Interviewer: The target is coproporphyrinogen III oxidase from Fusobacterium: MNVEFGIFGEKEFIEIDENLYKYIFDSLKWANSYYNKKMTVKGINLKGDTYFDKNGMEELRGIIKAWIEIFSYSPENFILYGDYNLEDNAYQENFFIKKNILSQLKELTEKIDEANLKNELLVCTIENY

The starting binder is: NSSSLAARTQRLRDALRRYLERLKEEIEGNLSGEQRERVKRIEEVADDPDSDLDDLSEAYREFRNIIRSLD

Predicted complex (target, then binder):
Amino acid sequence: MNVEFGIFGEKEFIEIDENLYKYIFDSLKWANSYYNKKMTVKGINLKGDTYFDKNGMEELRGIIKAWIEIFSYSPENFILYGDYNLEDNAYQENFFIKKNILSQLKELTEKIDEANLKNELLVCTIENY
Amino acid sequence: NSSSLAARTQRLRDALRRYLERLKEEIEGNLSGEQRERVKRIEEVADDPDSDLDDLSEAYREFRNIIRSLD
């Protein structure tokens, strides 16, 4: 899975670590957005693009800043648990480096601010692999 | 501000049309013949008043992929 955020009409998108995205995903659904899921005003398109206007970007930014604050308390190296693996009878352990995930989340807030200043949509794109 | 489906569709159409218009000035013939035909079809989707949000999103993704494939 490849998760990217960028500005509508721009070539360069930023990537978010797939396991970080999965961990925070449920909270991202709280921001207003739209995509091809007919009349959906919240949620993220799992098979393509999701668009955030000014209001949705403000909500998303607040959510991302909250995660930055939470992860600022983490050790430099830490584990977050992922999906339960029936074969191993254990949760998947995802290894993270604090500096890297804070950098990604801060980069996302910067992209949001840039899109808002340009009065353009923020785009989330997901490529299933 | 209420974000009706019609308003969202028009916002996306306008954004796609701006993107298409901007790049005509920046692309100096780097498109292959096949890519030129794809861009023409994308323009037709953007200009068709019956295109819905799904059509416009797919057109934008296709155009973005074309642009990303250029050096």
């Amino acid at each position: 899975m490849n998760v990217e955020f960028g500005i509508f009409g721009e070539k360069e998108f930023i990537e978010i670590d797939e396991n970080l995205y999965k961990y925070i995903f449920d909270s991202l659904k709280w921001a207003n957005s739209y995509y091809n899921k007919k009349m959906t005003v919240k949620g993220i398109n799992l098979k393509g693009d999701t668009y955030f206007d000014k209001n949705g970007m403000e909500e998303l930014r607040g959510i991302i800043k909250a995660w930055i604050e939470i992860f600022s308390y983490s050790p430099e190296n830490f584990i977050l648990y992922g999906d339960y693996n029936l074969e191993d009878n254990a949760y998947q352990e995802n290894f993270f480096i604090k500096k890297n995930i804070l950098s990604q989340l801060k980069e996302l807030t910067e992209k949001i601010d840039e899109a808002n200043l340009k009065n353009e949509l923020l785009v989330c794109t997901i490529e299933n692999y | 501000n209420s974000s009706s489906l019609a308003a969202r569709t028009q916002r996306l159409r306008d954004a796609l049309r701006r993107y298409l218009e901007r790049l005509k000035e920046e692309i100096e013939g780097n498109l292959s013949g096949e890519q030129r035909e794809r861009v023409k079809r994308i323009e037709e989707v953007a200009d068709d008043p019956d295109s819905d949000l799904d059509d416009l999103s797919e057109a934008y993704r296709e155009f973005r992929n074309i642009i990303r494939s250029l050096d």

Designer: Every structure and outcome here reflects a computed prediction of the interface, with nothing measured in a lab.

Interviewer: The first step gives the binder alanine in place of Arg11, proline in place of Leu16, and leucine in place of Arg61 and Ile67. What happens?

Designer: In order, the old residues touch the target's Leu121, Phe8, Asp49 with Glu127, and, faintly, Lys11. The variant comes out far behind in the prediction, with no reliable placement. Proline may break the first helix, and leucine cannot form salt bridges.

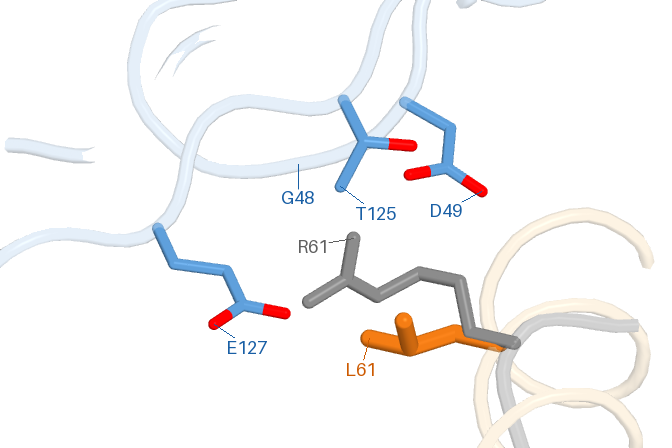
Leucine (orange) in place of Arg61 (gray), with target Asp49 and Glu127 (blue). In every panel, a dashed line is a polar contact in that particular model; the description keeps to bonds found in a majority of the models.

Interviewer: What about methionine in place of Arg11, glycine in place of Asp54, leucine in place of Tyr60 and valine in place of Ile67?

Designer: Asp54 meets target Asn36, and Tyr60 lies against target Phe8, Tyr51 and Val123. This falls far behind, its position uncertain. Leucine may cover that hydrophobic patch poorly.

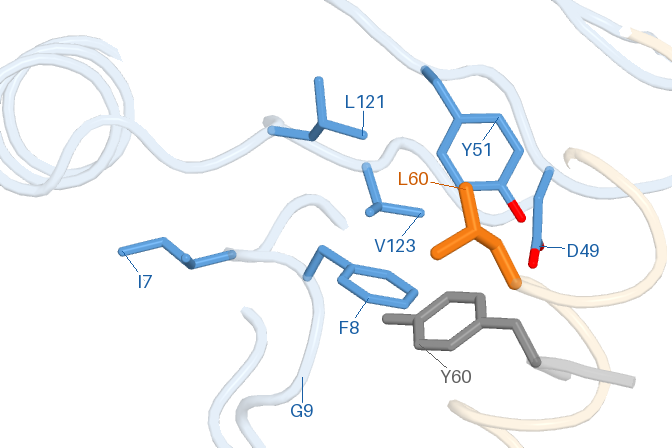
Leucine in place of Tyr60, with target Phe8, Tyr51 and Val123.

Interviewer: And leucine in place of Arg11, alanine in place of Arg18, phenylalanine in place of Leu53 and methionine in place of Arg68?

Designer: Arg18 and Arg68 pair with target Glu120 and Glu4, while Leu53 rests on target Tyr34 through Asn36. The prediction puts it far behind, without a clear fit, perhaps from losing those charge pairs.

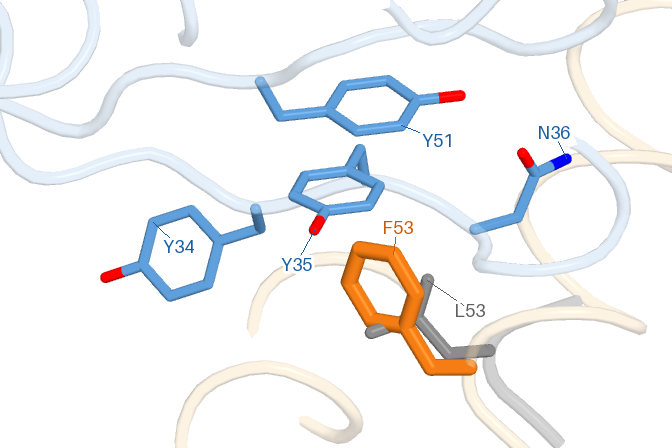
Phenylalanine in place of Leu53, with target Tyr34, Tyr35 and Asn36.

Interviewer: Next is tyrosine in place of Leu5 and Arg18, lysine in place of Arg22 and methionine in place of Leu70.

Designer: The originals reach target Met39, Glu120, the Gly9 backbone and, marginally, Lys11. It comes out far behind, with no dependable contacts to explain why.

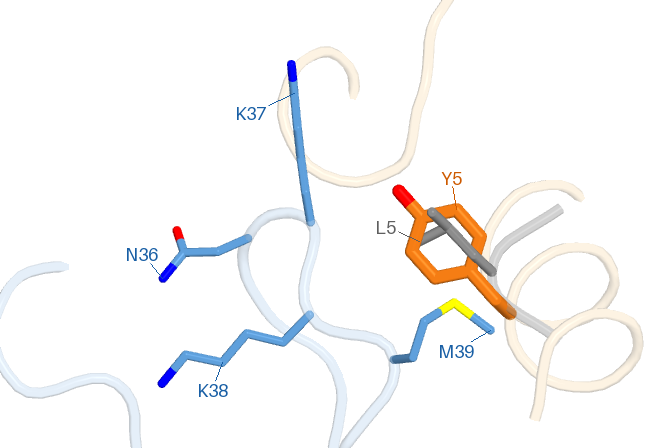
Tyrosine in place of Leu5, with target Lys37 and Met39.

Interviewer: How about histidine in place of Leu5, asparagine in place of Asp54, valine in place of Ile67 and glycine in place of Arg68?

Designer: Their main target partners are Met39, Asn36 and Glu4. This lands far behind and cannot be placed reliably. Glycine removes a salt bridge and may fray the third helix.

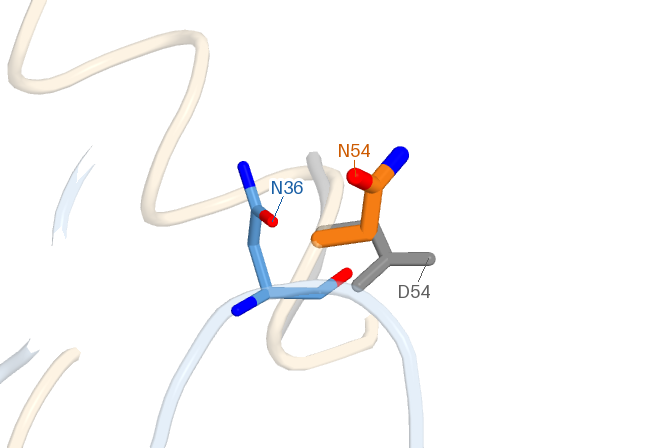
Asparagine in place of Asp54, with target Asn36.

Interviewer: And alanine in place of Leu53, valine in place of Tyr60, glutamate in place of Arg68 and leucine in place of Asp71?

Designer: Leu53 and Tyr60 cover target aromatics, Arg68 pairs with target Glu4, and Asp71 grazes target Lys11. It finishes far behind, so the start remains the working design. Its placement is doubtful, but lost packing and charge repulsion are plausible causes.

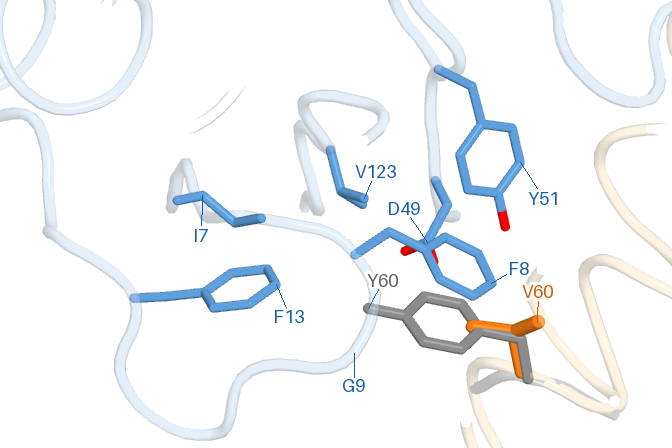
Valine in place of Tyr60, overlaid on the earlier pose, with target Phe8, Tyr51 and Val123.

Interviewer: What of serine in place of Asn1, alanine in place of Ser4, phenylalanine in place of Arg8 and histidine in place of Tyr19?

Designer: Asn1 and Ser4 lack steady partners. Arg8 touches target Tyr34, and Tyr19 target Phe8 and Gly9. This comes out ahead and becomes the working design.

The binder's new Phe8 nestles against target Tyr34, Tyr51 and Leu121. His19 keeps the old packing and adds hydrogen bonds to the target's Glu120 and Phe8 backbone. Better hydrophobic burial and polar anchoring probably help, though no edit is isolated.

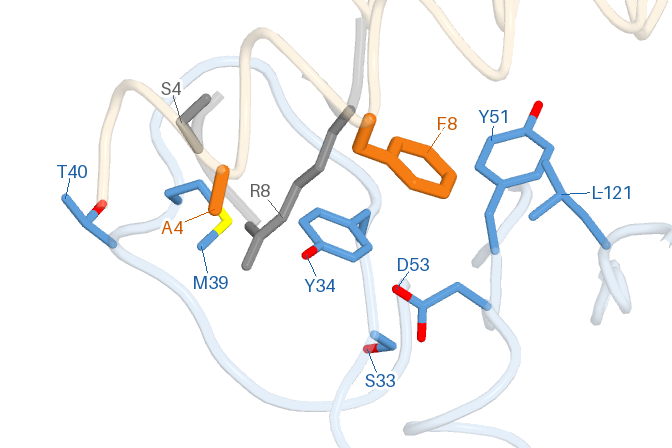
Phenylalanine in place of Arg8 and alanine in place of Ser4, with target Tyr34, Tyr51 and Leu121.

Interviewer: Then glutamine in place of Arg11 and Glu44, threonine in place of Asp14 and alanine in place of Ser57?

Designer: Arg11 touches target Leu121, Ser57 hydrogen-bonds to target Tyr51, and the others have no steady contact. The prediction is about level, so the edits are dropped. Packing survives at both sites, suggesting the lost hydrogen bond is dispensable.

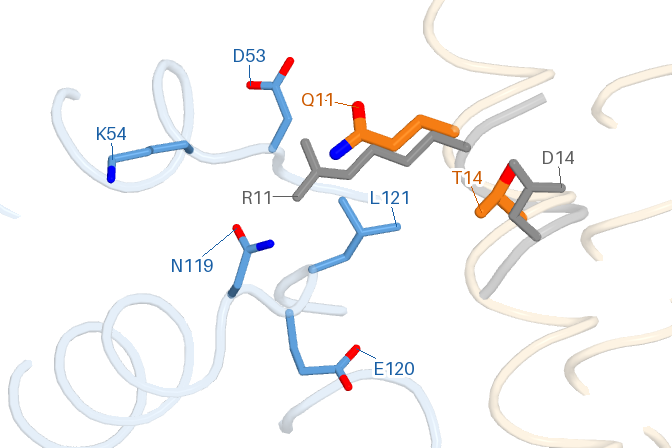
Glutamine in place of Arg11 and threonine in place of Asp14, with target Glu120 and Leu121.

Interviewer: What about serine in place of the binder's Leu5 and Phe8, alanine in place of Arg11 and leucine in place of Ala46?

Designer: Leu5 now lies along target Lys37 through Met39, while binder Phe8 and Arg11 share target Leu121. The variant drops far behind. Ser5 loses steady contact and Ser8 keeps only target Tyr34, so these side chains are probably too small.

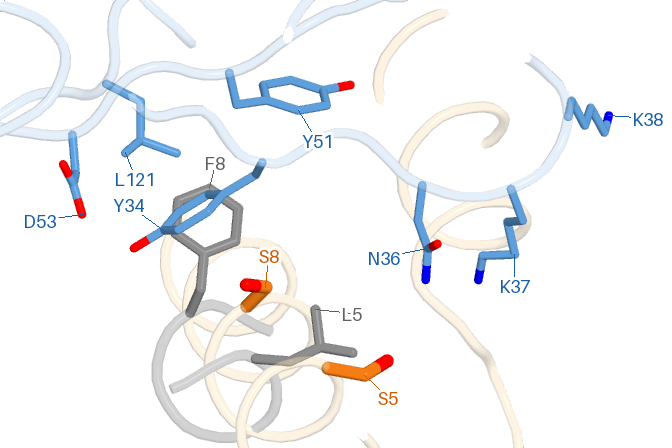
Serine in place of binder Leu5 and Phe8, with target Tyr34, Lys37 and Leu121.

Interviewer: And leucine in place of binder Phe8, asparagine in place of Arg22, tyrosine in place of Arg61 and histidine in place of Arg64?

Designer: The ring sits on the target's tyrosines, Arg22 pairs with target Glu120, and both other arginines with target Asp49. This ends far behind, with no settled arrangement. Leaving that aspartate unpaired may contribute.

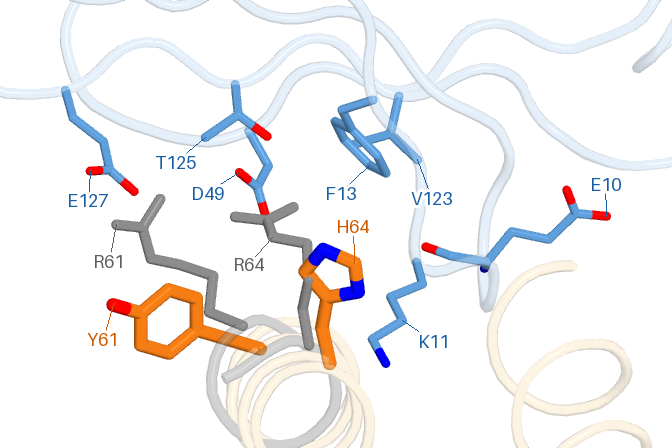
Histidine in place of Arg64 and tyrosine in place of Arg61, with target Phe13, Asp49 and Glu127.

Interviewer: The next step has methionine in place of Leu5, tryptophan in place of Arg11 and Ser57, and leucine in place of Tyr60.

Designer: Leu5 and Arg11 touch the target's Met39 loop and Leu121, and Ser57 and Tyr60 share target Tyr51. It comes out far behind, lacking a trustworthy pose. Tryptophan may crowd the interface while leucine underfills it.

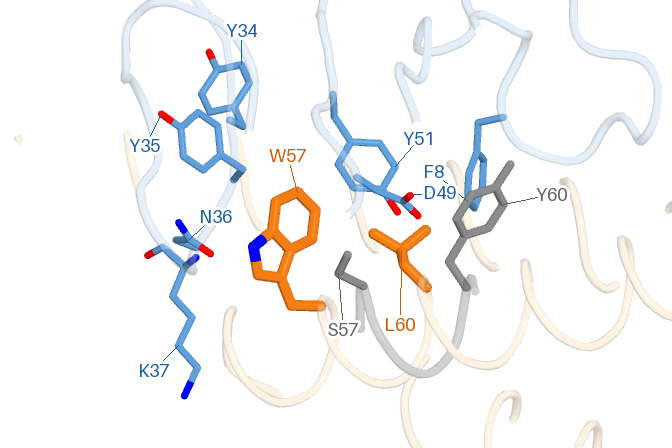
Leucine in place of Tyr60 and tryptophan in place of Ser57, with target Phe8 and Tyr51.

Interviewer: How about methionine in place of Arg11, asparagine in place of Asp54, leucine in place of Tyr60 and glutamine in place of Arg64?

Designer: Their target partners include Leu121, Lys37, Phe8 and Asp49, respectively. The prediction leaves it far behind and poorly placed, plausibly because a ring and a charge pair vanish together.

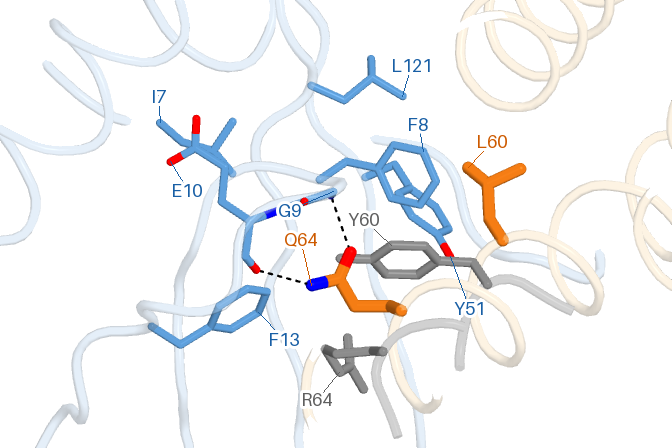
Glutamine in place of Arg64 and leucine in place of Tyr60, with target Phe8, Phe13 and Tyr51.

Interviewer: And leucine in place of Ala15, lysine in place of Leu16 and Arg22, and methionine in place of Asp54?

Designer: Ala15 and Leu16 cover target Phe8, and the others meet target Glu120 and Lys37. This falls far behind. Leu15 and Lys16 still touch that ring, so extra bulk or a buried charge may be the cost.

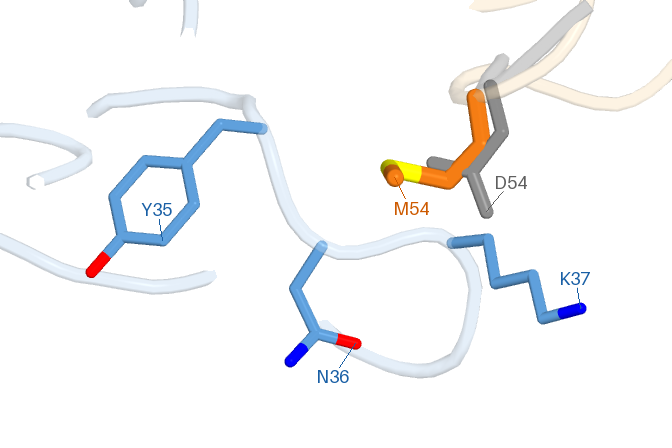
Methionine in place of Asp54, with target Tyr35, Asn36 and Lys37.

Interviewer: What of serine in place of Ala4, arginine in place of binder Leu5 and Phe8, and tyrosine in place of His19?

Designer: Leu5 meets the target's Met39 loop, binder Phe8 its Tyr34 patch, and His19 its Phe8 and Glu120. The result is far behind. Arg5 has no steady partner, Arg8 gains target Asn32 but loses Tyr51 and Leu121, and Tyr19 lacks histidine's hydrogen bonds. Undoing much of the earlier gain probably matters.

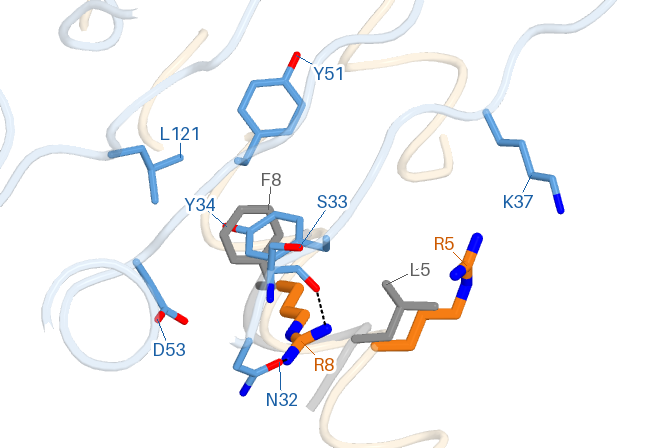
Arginine in place of binder Phe8 and Leu5, with target Asn32, Tyr34 and Lys37.

Interviewer: Then glutamine in place of binder Phe8, phenylalanine in place of Leu16, glycine in place of Asp54 and asparagine in place of Tyr60?

Designer: Both old rings touch target Tyr51, Leu16 target Phe8, and Asp54 target Lys37. It comes out far behind, with no convincing fit. Polar amides likely suit this greasy surface poorly.

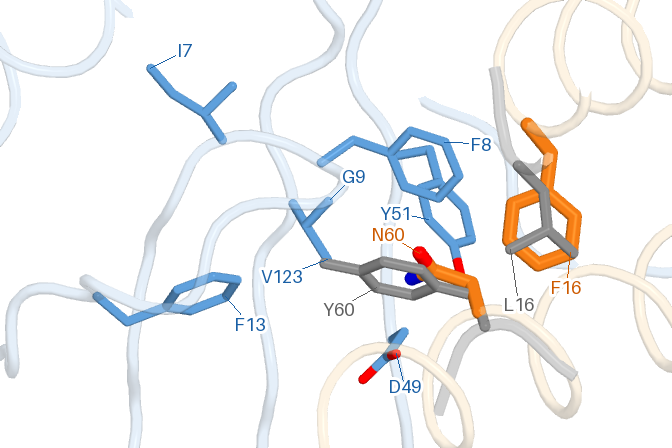
Asparagine in place of Tyr60 and phenylalanine in place of Leu16, with target Phe8, Tyr51 and Val123.

Interviewer: And glutamate in place of Arg11, lysine in place of Arg22, glycine in place of Glu28 and aspartate in place of Ser57?

Designer: Arg11, Arg22 and Ser57 contact target Leu121, Glu120 and Tyr51, while Glu28 has no steady partner. This comes out ahead in the prediction, and the edits are kept. Glu11 still rests on target Leu121, and Asp57 hydrogen-bonds to target Tyr51. Yet they sit near like charges, target Asp53 and Asp49, and Lys22 loses the salt bridge, so the contacts do not explain the gain.

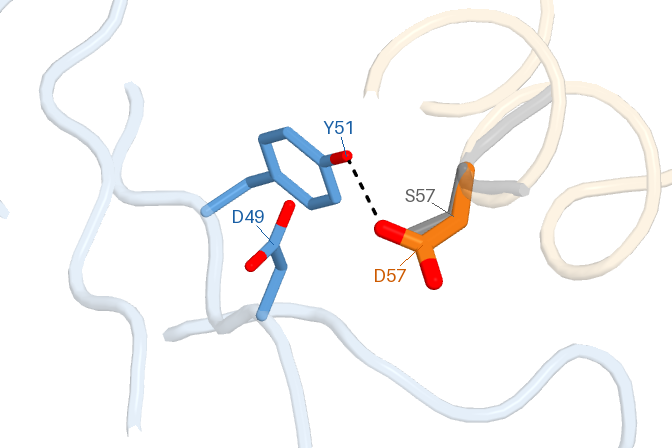
Aspartate in place of Ser57, with target Asp49 and Tyr51.

Interviewer: Which design is best overall?

Designer: This working design, combining the seventh and sixteenth steps, is predicted far ahead of the start: SSSALAAFTQELRDALRRHLEKLKEEIGGNLSGEQRERVKRIEEVADDPDSDLDDLDEAYREFRNIIRSLD

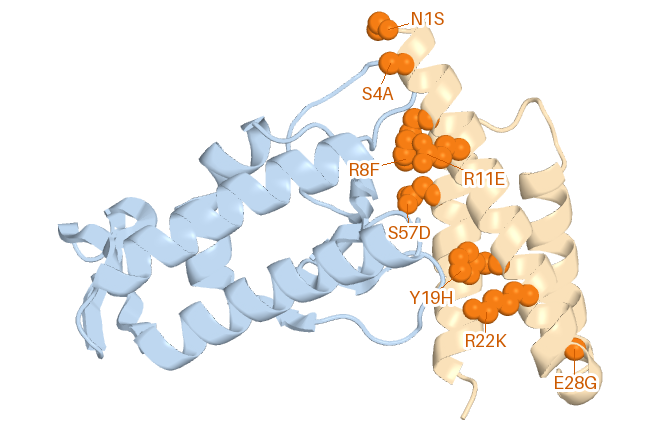
The final complex, with the target pale blue, the binder pale orange and changed side chains as orange spheres.

Interviewer: So what does this target want?

Designer: The predictions favor hydrophobic cover with polar partners around it. On the binder's first helix, that means phenylalanine at position 8 against target Tyr34, Tyr51 and Leu121, nonpolar Leu12, Ala15 and Leu16 over target Phe8, and histidine at 19 for hydrogen bonding. On the third helix, they favor Leu53 against target Tyr34 and Tyr35, and Tyr60 spanning target Phe8, Tyr51 and Val123. Binder Arg18, Arg64 and Arg68 supply positive charge for target Glu120, Asp49 and Glu4.

Binder positions 11 and 57 tolerate some variety, including acids. The predictions disfavor losing the rings at 8 or 60, proline or lysine at 16, great bulk at 57, and stripping those arginines. Because the edits come in groups, each preference remains an inference.